# Mutating a minibinder against the Sharpea abasic site processing protein

A tyrosine on a strand marks this site on the abasic site processing protein from Sharpea. Around it lie a short glycine-containing loop and helices bearing both charged and hydrophobic side chains. The binder is a helical minibinder of 73 residues.

Target sequence: MCGRYFIDRNIIDKLLEDMYDARIKPGDVHPGDFGIIASQKGYEVMQWGKPIGSKLVFNARSESVTTKPFFQDDFNKRRCVIFARSFYEWNQEKKQFRFHYPKNGMMLMGGLYDQAGHYVIITKPANNSMIAIHDRMPFLLAPGVMKDYLFDEEKAKALLKQKQPPLVNEAMDGQLSLFEV

Starting design: MRKYSSGEALRILDAILDEAKKLGSPEKIVDFLRNNPDFKEIARQFSEKQIVSWVRMLGADELIDQVRRVFSR

Predicted structure:
């Protein structure tokens, strides 16, 4: 599923401002790395992935997040928003694609966290803009609904069912150097 | 000395912004914010940039200009 996203310096500066955290750097964020999230408590730094034994669970499917015991309490009490410029997915041939908004605006991804400071990103069925590459996409929130998602359980459940915005993409494995040879 | 945690400040700010929205005029909103004891304490503890970021997070973007005016007096 979504196992990598990207944050740039502009996102970090906008969200953290004077709240420096050495664990947050511009670049790709992988499961196990630290990310910037918004919760009912404000902006926080948390670790991506909820451990189960030797495995790390870093996504939750929107279709079952409100009913699965592993996620239910976290969704009801500890919703969060994760911030990214773009995210990556791989097709069936293992080719990597970068997905973003047409104007490259900041993406708000809906998620949840546990009492130990581990977050997961909620996923939804891919819409038409993405289905040809991958069958899942992150649960994307418009900025205007972030407060409802964070603070209102019933509105958060309703938002899980909202239509996802269209995305654009680029293949990443087609990159060329002018001086490669 | 710090009176509010970030979470407490965020909850209090949310309530203050809901009340400010009801006033209907930019001048009344600025005046309300300048004279609100809790907002004054939040403004003492946290930077303008942090407070504006919170106003945006709380979905009260229409009040950002008024909030900035409190700091620019």
């Amino acid at each position: 599923m979504c196992g990598r996203y990207f944050i740039d310096r502009n996102i970090i500066d906008k969200l953290l401002e004077d709240m420096y955290d050495a664990r947050i750097k511009p670049g790709d964020v992988h499961p196990g790395d630290f990310g910037i999230i918004a919760s009912q408590k404000g902006y926080e730094v948390m670790q991506w992935g909820k451990p189960i034994g030797s495995k790390l669970v870093f996504n939750a499917r929107s279709e079952s997040v409100t009913t699965k015991p592993f996620f239910q309490d976290d969704f009801n009490k500890r919703r969060c928003v994760i911030f990214a410029r773009s995210f990556y997915e791989w097709n069936q041939e293992k080719k990597q694609f970068r997905f973003h908004y047409p104007k490259n605006g900041m993406m708000l991804m809906g998620g949840l966290y546990d009492q130990a400071g581990h977050y997961v990103i909620i996923t939804k069925p891919a819409n038409n803009s993405m289905i040809a590459i991958h069958d899942r996409m992150p649960f994307l929130l418009a900025p205007g609904v972030m407060k409802d998602y964070l603070f209102d359980e019933e509105k958060a459940k309703a938002l899980l069912k909202q239509k996802q915005p269209p995305l654009v993409n680029e293949a990443m494995d087609g990159q060329l150097s002018l001086f490669e040879v | 000395m710090r009176k509010y945690s970030s979470g407490e400040a965020l909850r209090i700010l949310d309530a203050i912004l809901d009340e400010a929205k009801k006033l209907g005029s930019p001048e009344k909103i600025v005046d309300f914010l300048r004279n609100n004891p809790d907002f004054k304490e939040i403004a003492r503890q946290f930077s303008e940039k942090q407070i504006v970021s919170w106003v945006r997070m709380l979905g009260a973007d229409e009040l950002i200009d008024q909030v900035r005016r409190v700091f620019s007096r």

Nothing here is measured in a lab: the structures are predicted, and each effect is judged from the computed interface.

At the start, binder helix 1 rests L10 on target K41, while binder D14 and D18 form salt bridges with target K147. On binder helix 4, K49 lies against target E17, R56 sits near the like charge of target K14, and M57 covers target G42, Y43 and M146. Each trial mutates the working design, the best binder so far.

## Trial 1: L to F at position 10

The calculation is indifferent to this mutation, so L10 stays. Where leucine meets target K41, phenylalanine lies on target K147 and F151. The pose shifts: binder K49 moves from target E17 to M19, binder Q50 reaches target K41, and binder W54 hydrogen-bonds to the target Q40 backbone. The rearrangement brings no net predicted gain.

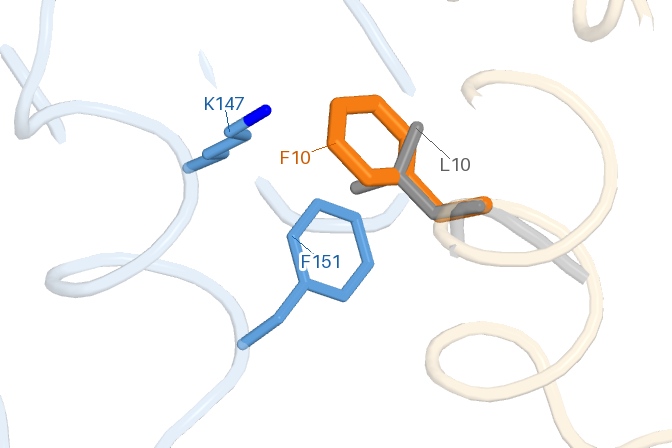
L to F at position 10, with the old binder laid onto the new pose, shows the old side chain in gray, the new in orange, and target K147 and F151 in blue. Throughout, dashed lines are the polar contacts of just the one model drawn; the text counts only contacts that most of the models share.

## Trial 2: M to I at position 57

The isoleucine variant is expected to be a weaker binder and is dropped. Methionine spans target G42, Y43 and M146, whereas the variant cannot be placed reliably. In this setting, a shorter, branched side chain may fit that surface less easily.

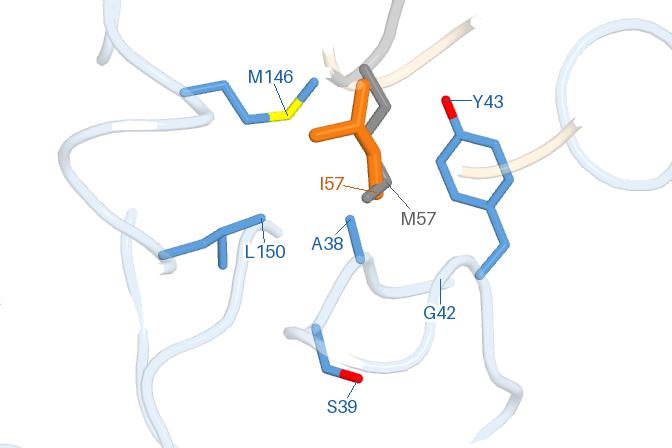
M to I at position 57, beside target G42, Y43, M146 and L150.

## Trial 3: K to N at position 49

Asparagine here is disfavored by the calculation, and K49 stays. The lysine lies against target E17, and with asparagine the binding pose becomes uncertain. Lost reach or lost positive charge could be responsible.

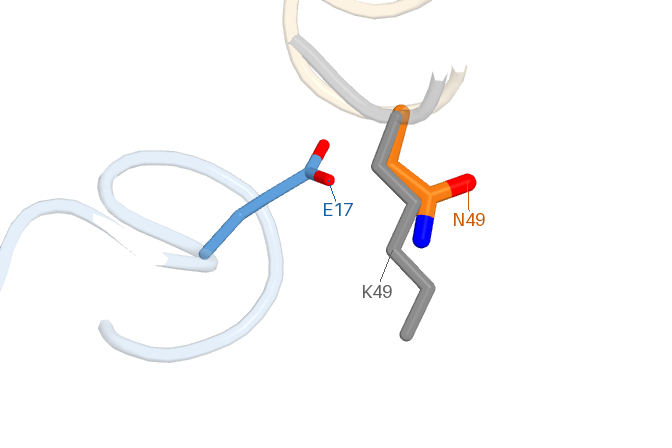
K to N at position 49 near target E17, with the variant laid onto the earlier pose.

## Trial 4: S to N at position 6, V to K at position 52, M to I at position 57

Together these mutations come out ahead in the prediction, and all enter the working design. On helix 1, S6 only grazes target K41, while N6 rests on target Q40. On helix 4, V52 has no steady partner, while K52 forms a salt bridge with target E17. Binder I57 keeps target M146 and exchanges G42 and Y43 for K147 and L150.

The pose shifts too, taking binder K49 from target E17 to M19 and bringing binder Q50 against target K41, with a hydrogen bond to its backbone. Since I57 alone is disfavored, its effect appears to depend on the accompanying mutations, and no single one can take the credit.

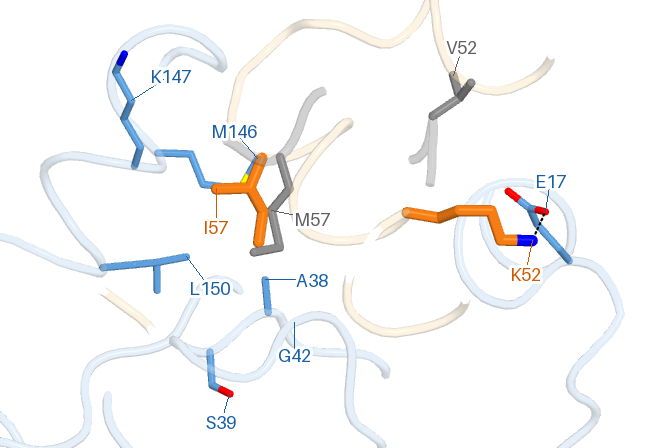
M to I at position 57 and V to K at position 52, with target E17, M146, K147 and L150.

## Trial 5: N to S at position 6, K to E at position 28, R to K at position 56

This set is predicted to destabilize the complex greatly and is discarded. In the working design, N6 touches target Q40, and K28 on helix 2 has no lasting contact. Binder R56 lies on target K14 and Y43 and pairs with target E17. The variant has no dependable pose. Lysine may be a poor substitute for arginine's broad, flat charged group, but that mutation is not isolated.

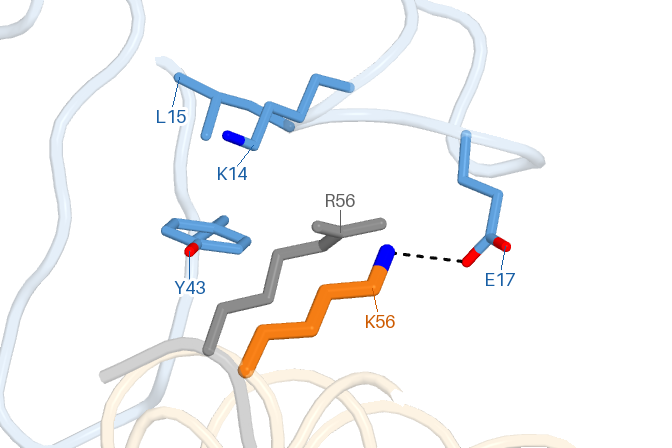
R to K at position 56, among target K14, L15, E17 and Y43.

## Trial 6: N to F at position 6, D to Y at position 14, I to Y at position 57

The calculation strongly disfavors these aromatic mutations, and none is kept. They replace the binder residues that touch target Q40, pair with target K147 and fit against target M146 and L150. No clear binding mode emerges. Loss of the salt bridge and crowding at position 57 are both plausible causes.

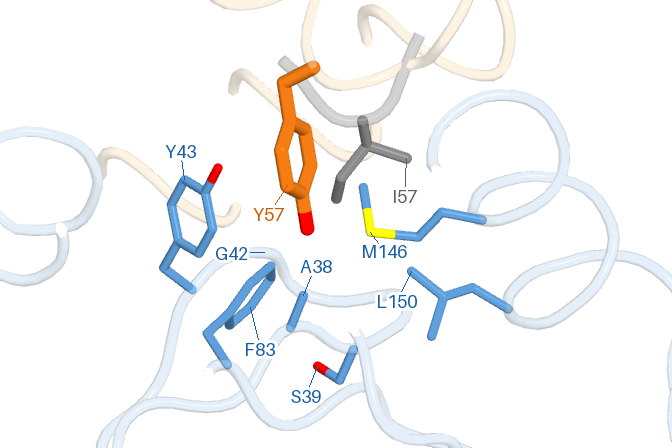
I to Y at position 57, with target Y43, F83, M146 and L150.

## Trial 7: W to Y at position 54

The tyrosine variant is expected to be a stronger binder and becomes the working design. Like tryptophan, this helix 4 residue hydrogen-bonds to the target Q40 backbone, but it also settles against target Q40 and F151. The smaller ring seems to fit more closely while still offering a hydrogen-bond donor. The gain comes even though binder Q50 loses its hydrogen bond to the target K41 backbone.

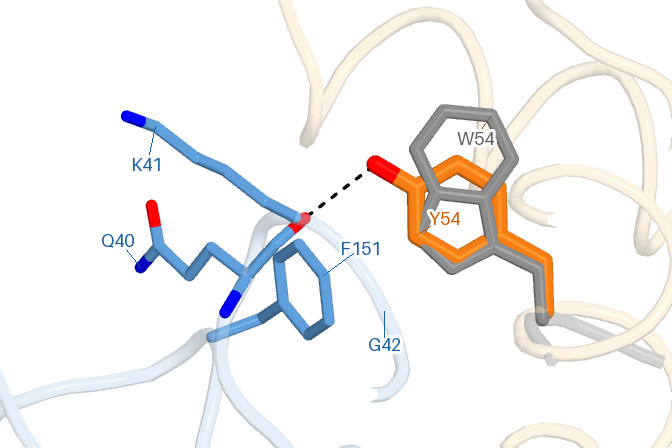
W to Y at position 54, beside target Q40, K41, G42 and F151.

## Trial 8: S to W at position 53

Tryptophan comes out far behind in the prediction, so S53 stays. The serine, on helix 4, tucks against target G42 and Y43 and hydrogen-bonds to the Y43 backbone. The variant finds no convincing placement, probably because such a close approach leaves no room for an indole ring.

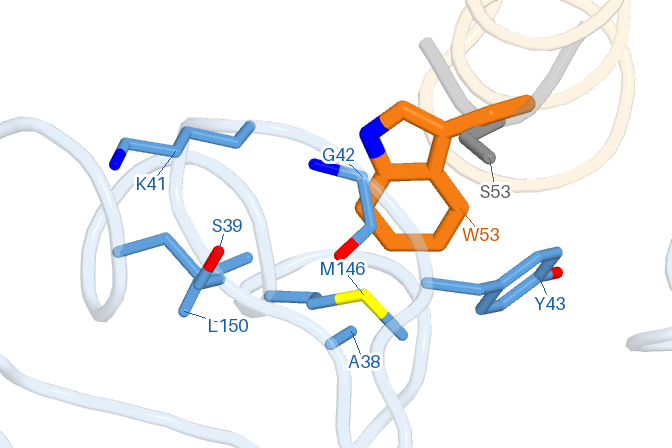
S to W at position 53, with target G42, Y43, M146 and L150.

## Trial 9: G to W at position 7, L to M at position 10, K to W at position 49

This variant is expected to be a much weaker binder and is set aside. On helix 1, W7 presses on target F151, which glycine hardly reaches, and M10 keeps leucine's contact there. Binder W49 retains target M19 and adds L16, Y43 and a hydrogen bond to the L15 backbone. Binder N6 and Y54 also reach target K41, and binder K52 leans on target E17. These added contacts do not explain the loss.

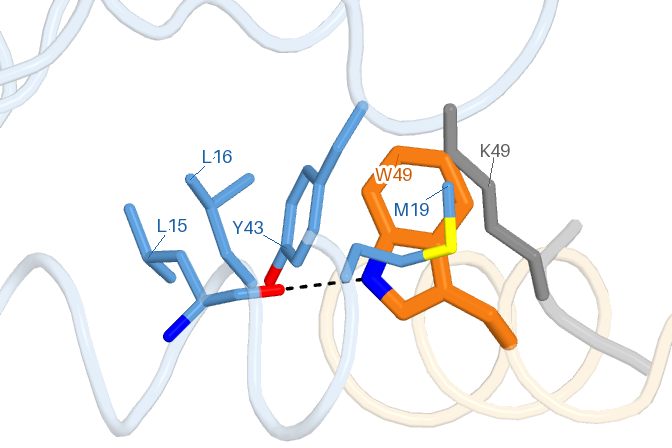
K to W at position 49, among target L15, L16, M19 and Y43.

## Trial 10: L to Y at position 58

Tyrosine here is predicted to destabilize the complex severely, and leucine is retained. L58 on helix 4 only brushes target K147, yet the variant's pose is unresolved. That contact explains little, though a larger, more polar ring might disturb the binder's own packing.

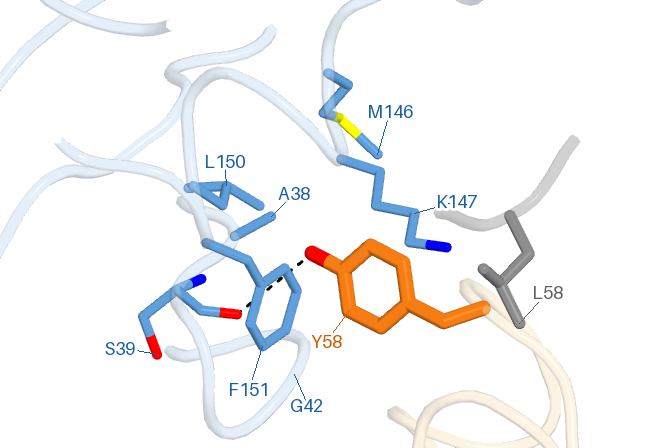
L to Y at position 58, near target M146, K147, L150 and F151.

## Trial 11: G to Q at position 7, K to R at position 49, Y to F at position 54

The combination is heavily disfavored by the calculation and is not carried forward. Binder Q7 makes fuller contact with target F151 than glycine does, and R49 stays on target M19. Binder F54 lies on target G42, giving up tyrosine's hydrogen bond and its contacts with target Q40 and F151. Elsewhere, binder I57 gains target G42 and binder Q50 leaves target K41. The missing hydroxyl is a reasonable suspect, although the other mutations may contribute.

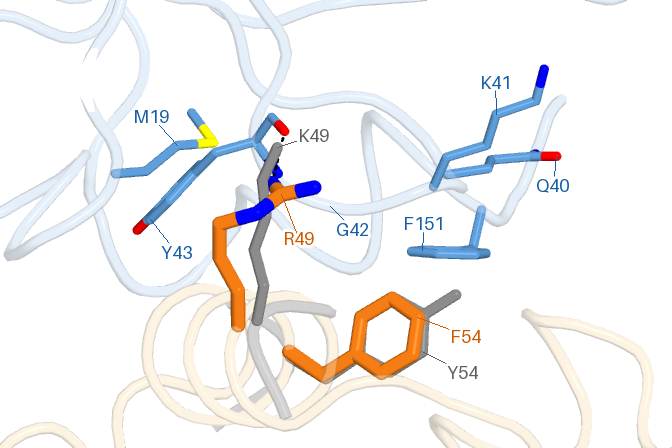
Y to F at position 54 and K to R at position 49, with target M19, Q40, G42 and F151.

## Trial 12: L to F at position 10

On the present working design, this mutation again comes out level in the prediction, and L10 stays. Leucine now touches target F151, and phenylalanine adds target K147. Binder K52 gains a salt bridge with target D18, while binder R56 loses both its packing and its like-charge encounter with target K14. These changes may offset one another.

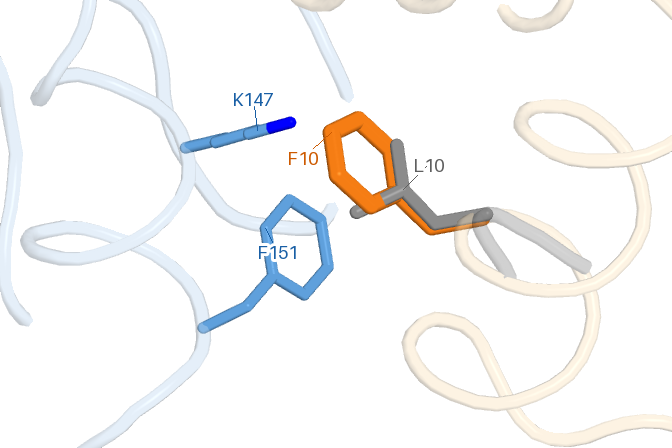
L to F at position 10, beside target K147 and F151.

## Trial 13: Q to D at position 50, D to Q at position 61, R to N at position 68

These mutations fall far behind in the prediction and are dropped. Beforehand, binder Q50 lies on target K41, while on helix 5, D61 skims target K14 and R68 forms a salt bridge with target E17. Afterward, the binder has no trustworthy pose. Lost packing or the lost charge pair could each matter.

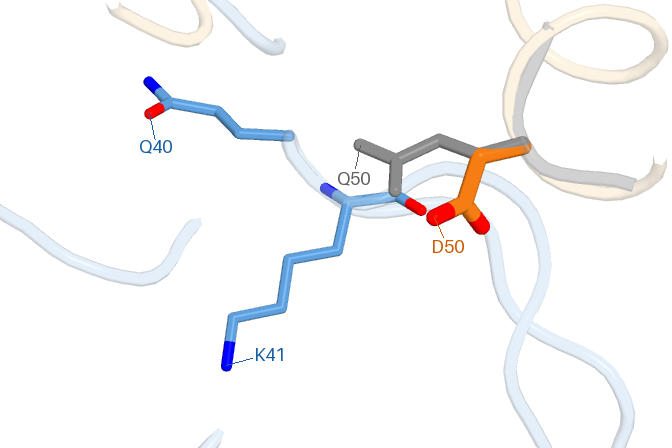
Q to D at position 50 near target Q40 and K41, with the variant laid onto the earlier pose.

## Trial 14: K to Q at position 52, I to V at position 57, D to I at position 61

A far weaker binder is expected from this set, so the working design stands. Glutamine lacks the charge that pairs binder K52 with target E17, and valine offers less surface to target M146, K147 and L150. Isoleucine replaces an acid at the fringe of target K14. The variant cannot be positioned with confidence, and any of these changes might be the cause.

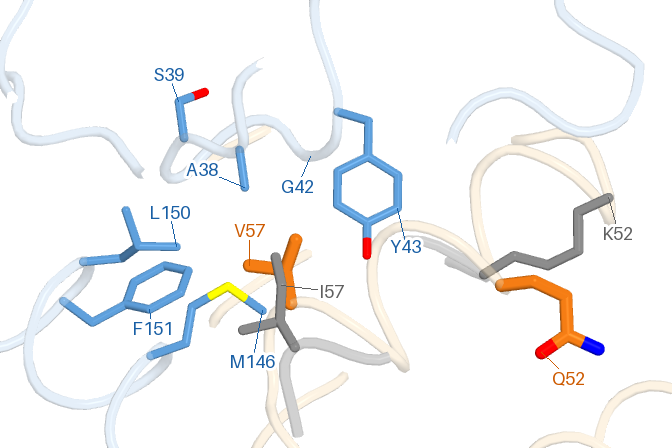
I to V at position 57 and K to Q at position 52, with target Y43, M146, L150 and F151.

## Trial 15: N to G at position 6, S to N at position 47, R to K at position 56

The calculation sharply disfavors this variant, and it is discarded. Binder S47 is a loop residue without a steady partner, but N6 meets target Q40 and R56 engages target K14, E17 and Y43. As in trial 5, the pose becomes uncertain. Both trials remove N6 and R56, which suggests that at least one matters without showing which.

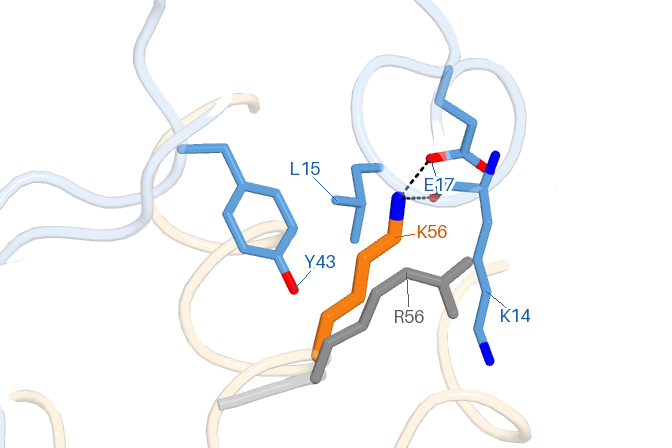
R to K at position 56, beside target K14, L15, E17 and Y43.

## Trial 16: K to H at position 49

Histidine is predicted to stabilize the complex greatly and joins the working design. It keeps lysine's contact with target M19 and adds a hydrogen bond to the target Y43 backbone. The compact ring probably holds a nitrogen at a suitable distance and angle from the strand. Polarity alone seems insufficient, since asparagine is disfavored here, although on the starting design.

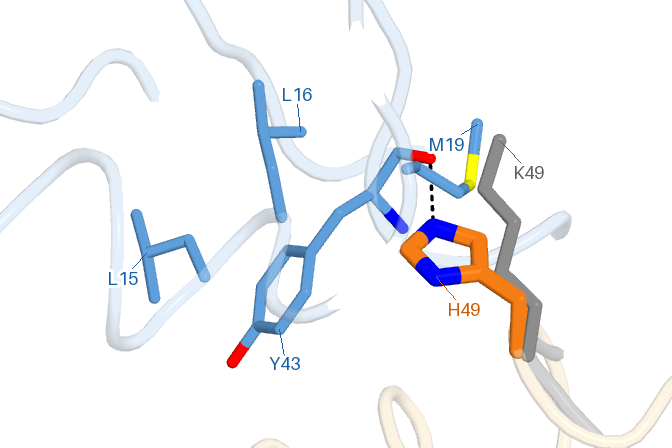
K to H at position 49, among target L15, L16, M19 and Y43.

## Trial 17: Q to D at position 50

Aspartate comes out far behind in the prediction, and Q50 stays. The glutamine, on helix 4, lies along target K41, whereas the variant has no reliable pose. An acid beside a lysine looks attractive, but the position may instead need glutamine's length and neutral amide. This mutation could also be enough to account for trial 13.

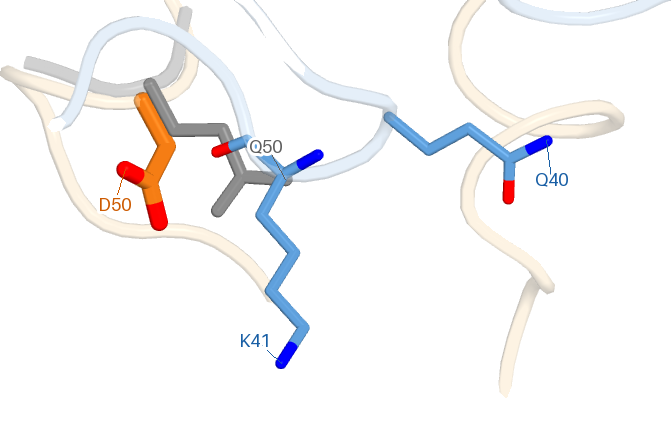
Q to D at position 50, beside target Q40 and K41.

## The resulting design

The best design is that of trial 16, carrying N6, H49, K52, Y54 and I57. It is expected to be a much stronger binder than the start, and its interface is predicted with confidence.

Final design: MRKYSNGEALRILDAILDEAKKLGSPEKIVDFLRNNPDFKEIARQFSEHQIKSYVRILGADELIDQVRRVFSR

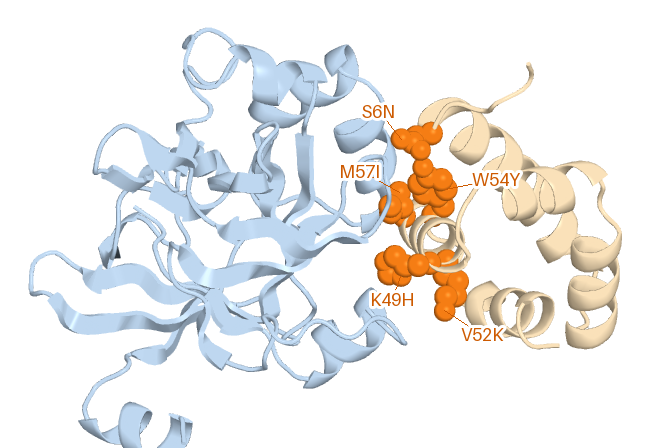
The whole final complex, with the target pale blue, the binder pale orange, and side chains that differ from the start as orange spheres.

## What this target wants from a binder

The predictions favor an interface carried by binder helix 4, with hydrogen bonds to the target backbone: H49 and the small S53 to target Y43, and Y54 to target Q40. Single mutations support each of these choices, as well as Q50 against target K41.

Around this center, the favored design places positive K52, R56 and R68 by target E17, and aliphatic I57 on target M146 and L150. From helix 1, N6 meets target Q40 and acidic D14 pairs with target K147. Support for these comes from combined mutations, and I57 is favored only alongside N6 and K52. Position 10 accepts leucine or phenylalanine against target F151.

The predictions argue against tryptophan at binder position 53, tyrosine at 58 and aspartate at 50, and less directly against removing the salt bridges or the Y54 hydroxyl. They favor side chains sized to the surface and able to meet its backbone, while extra bulk brings no predicted benefit even where it adds contacts.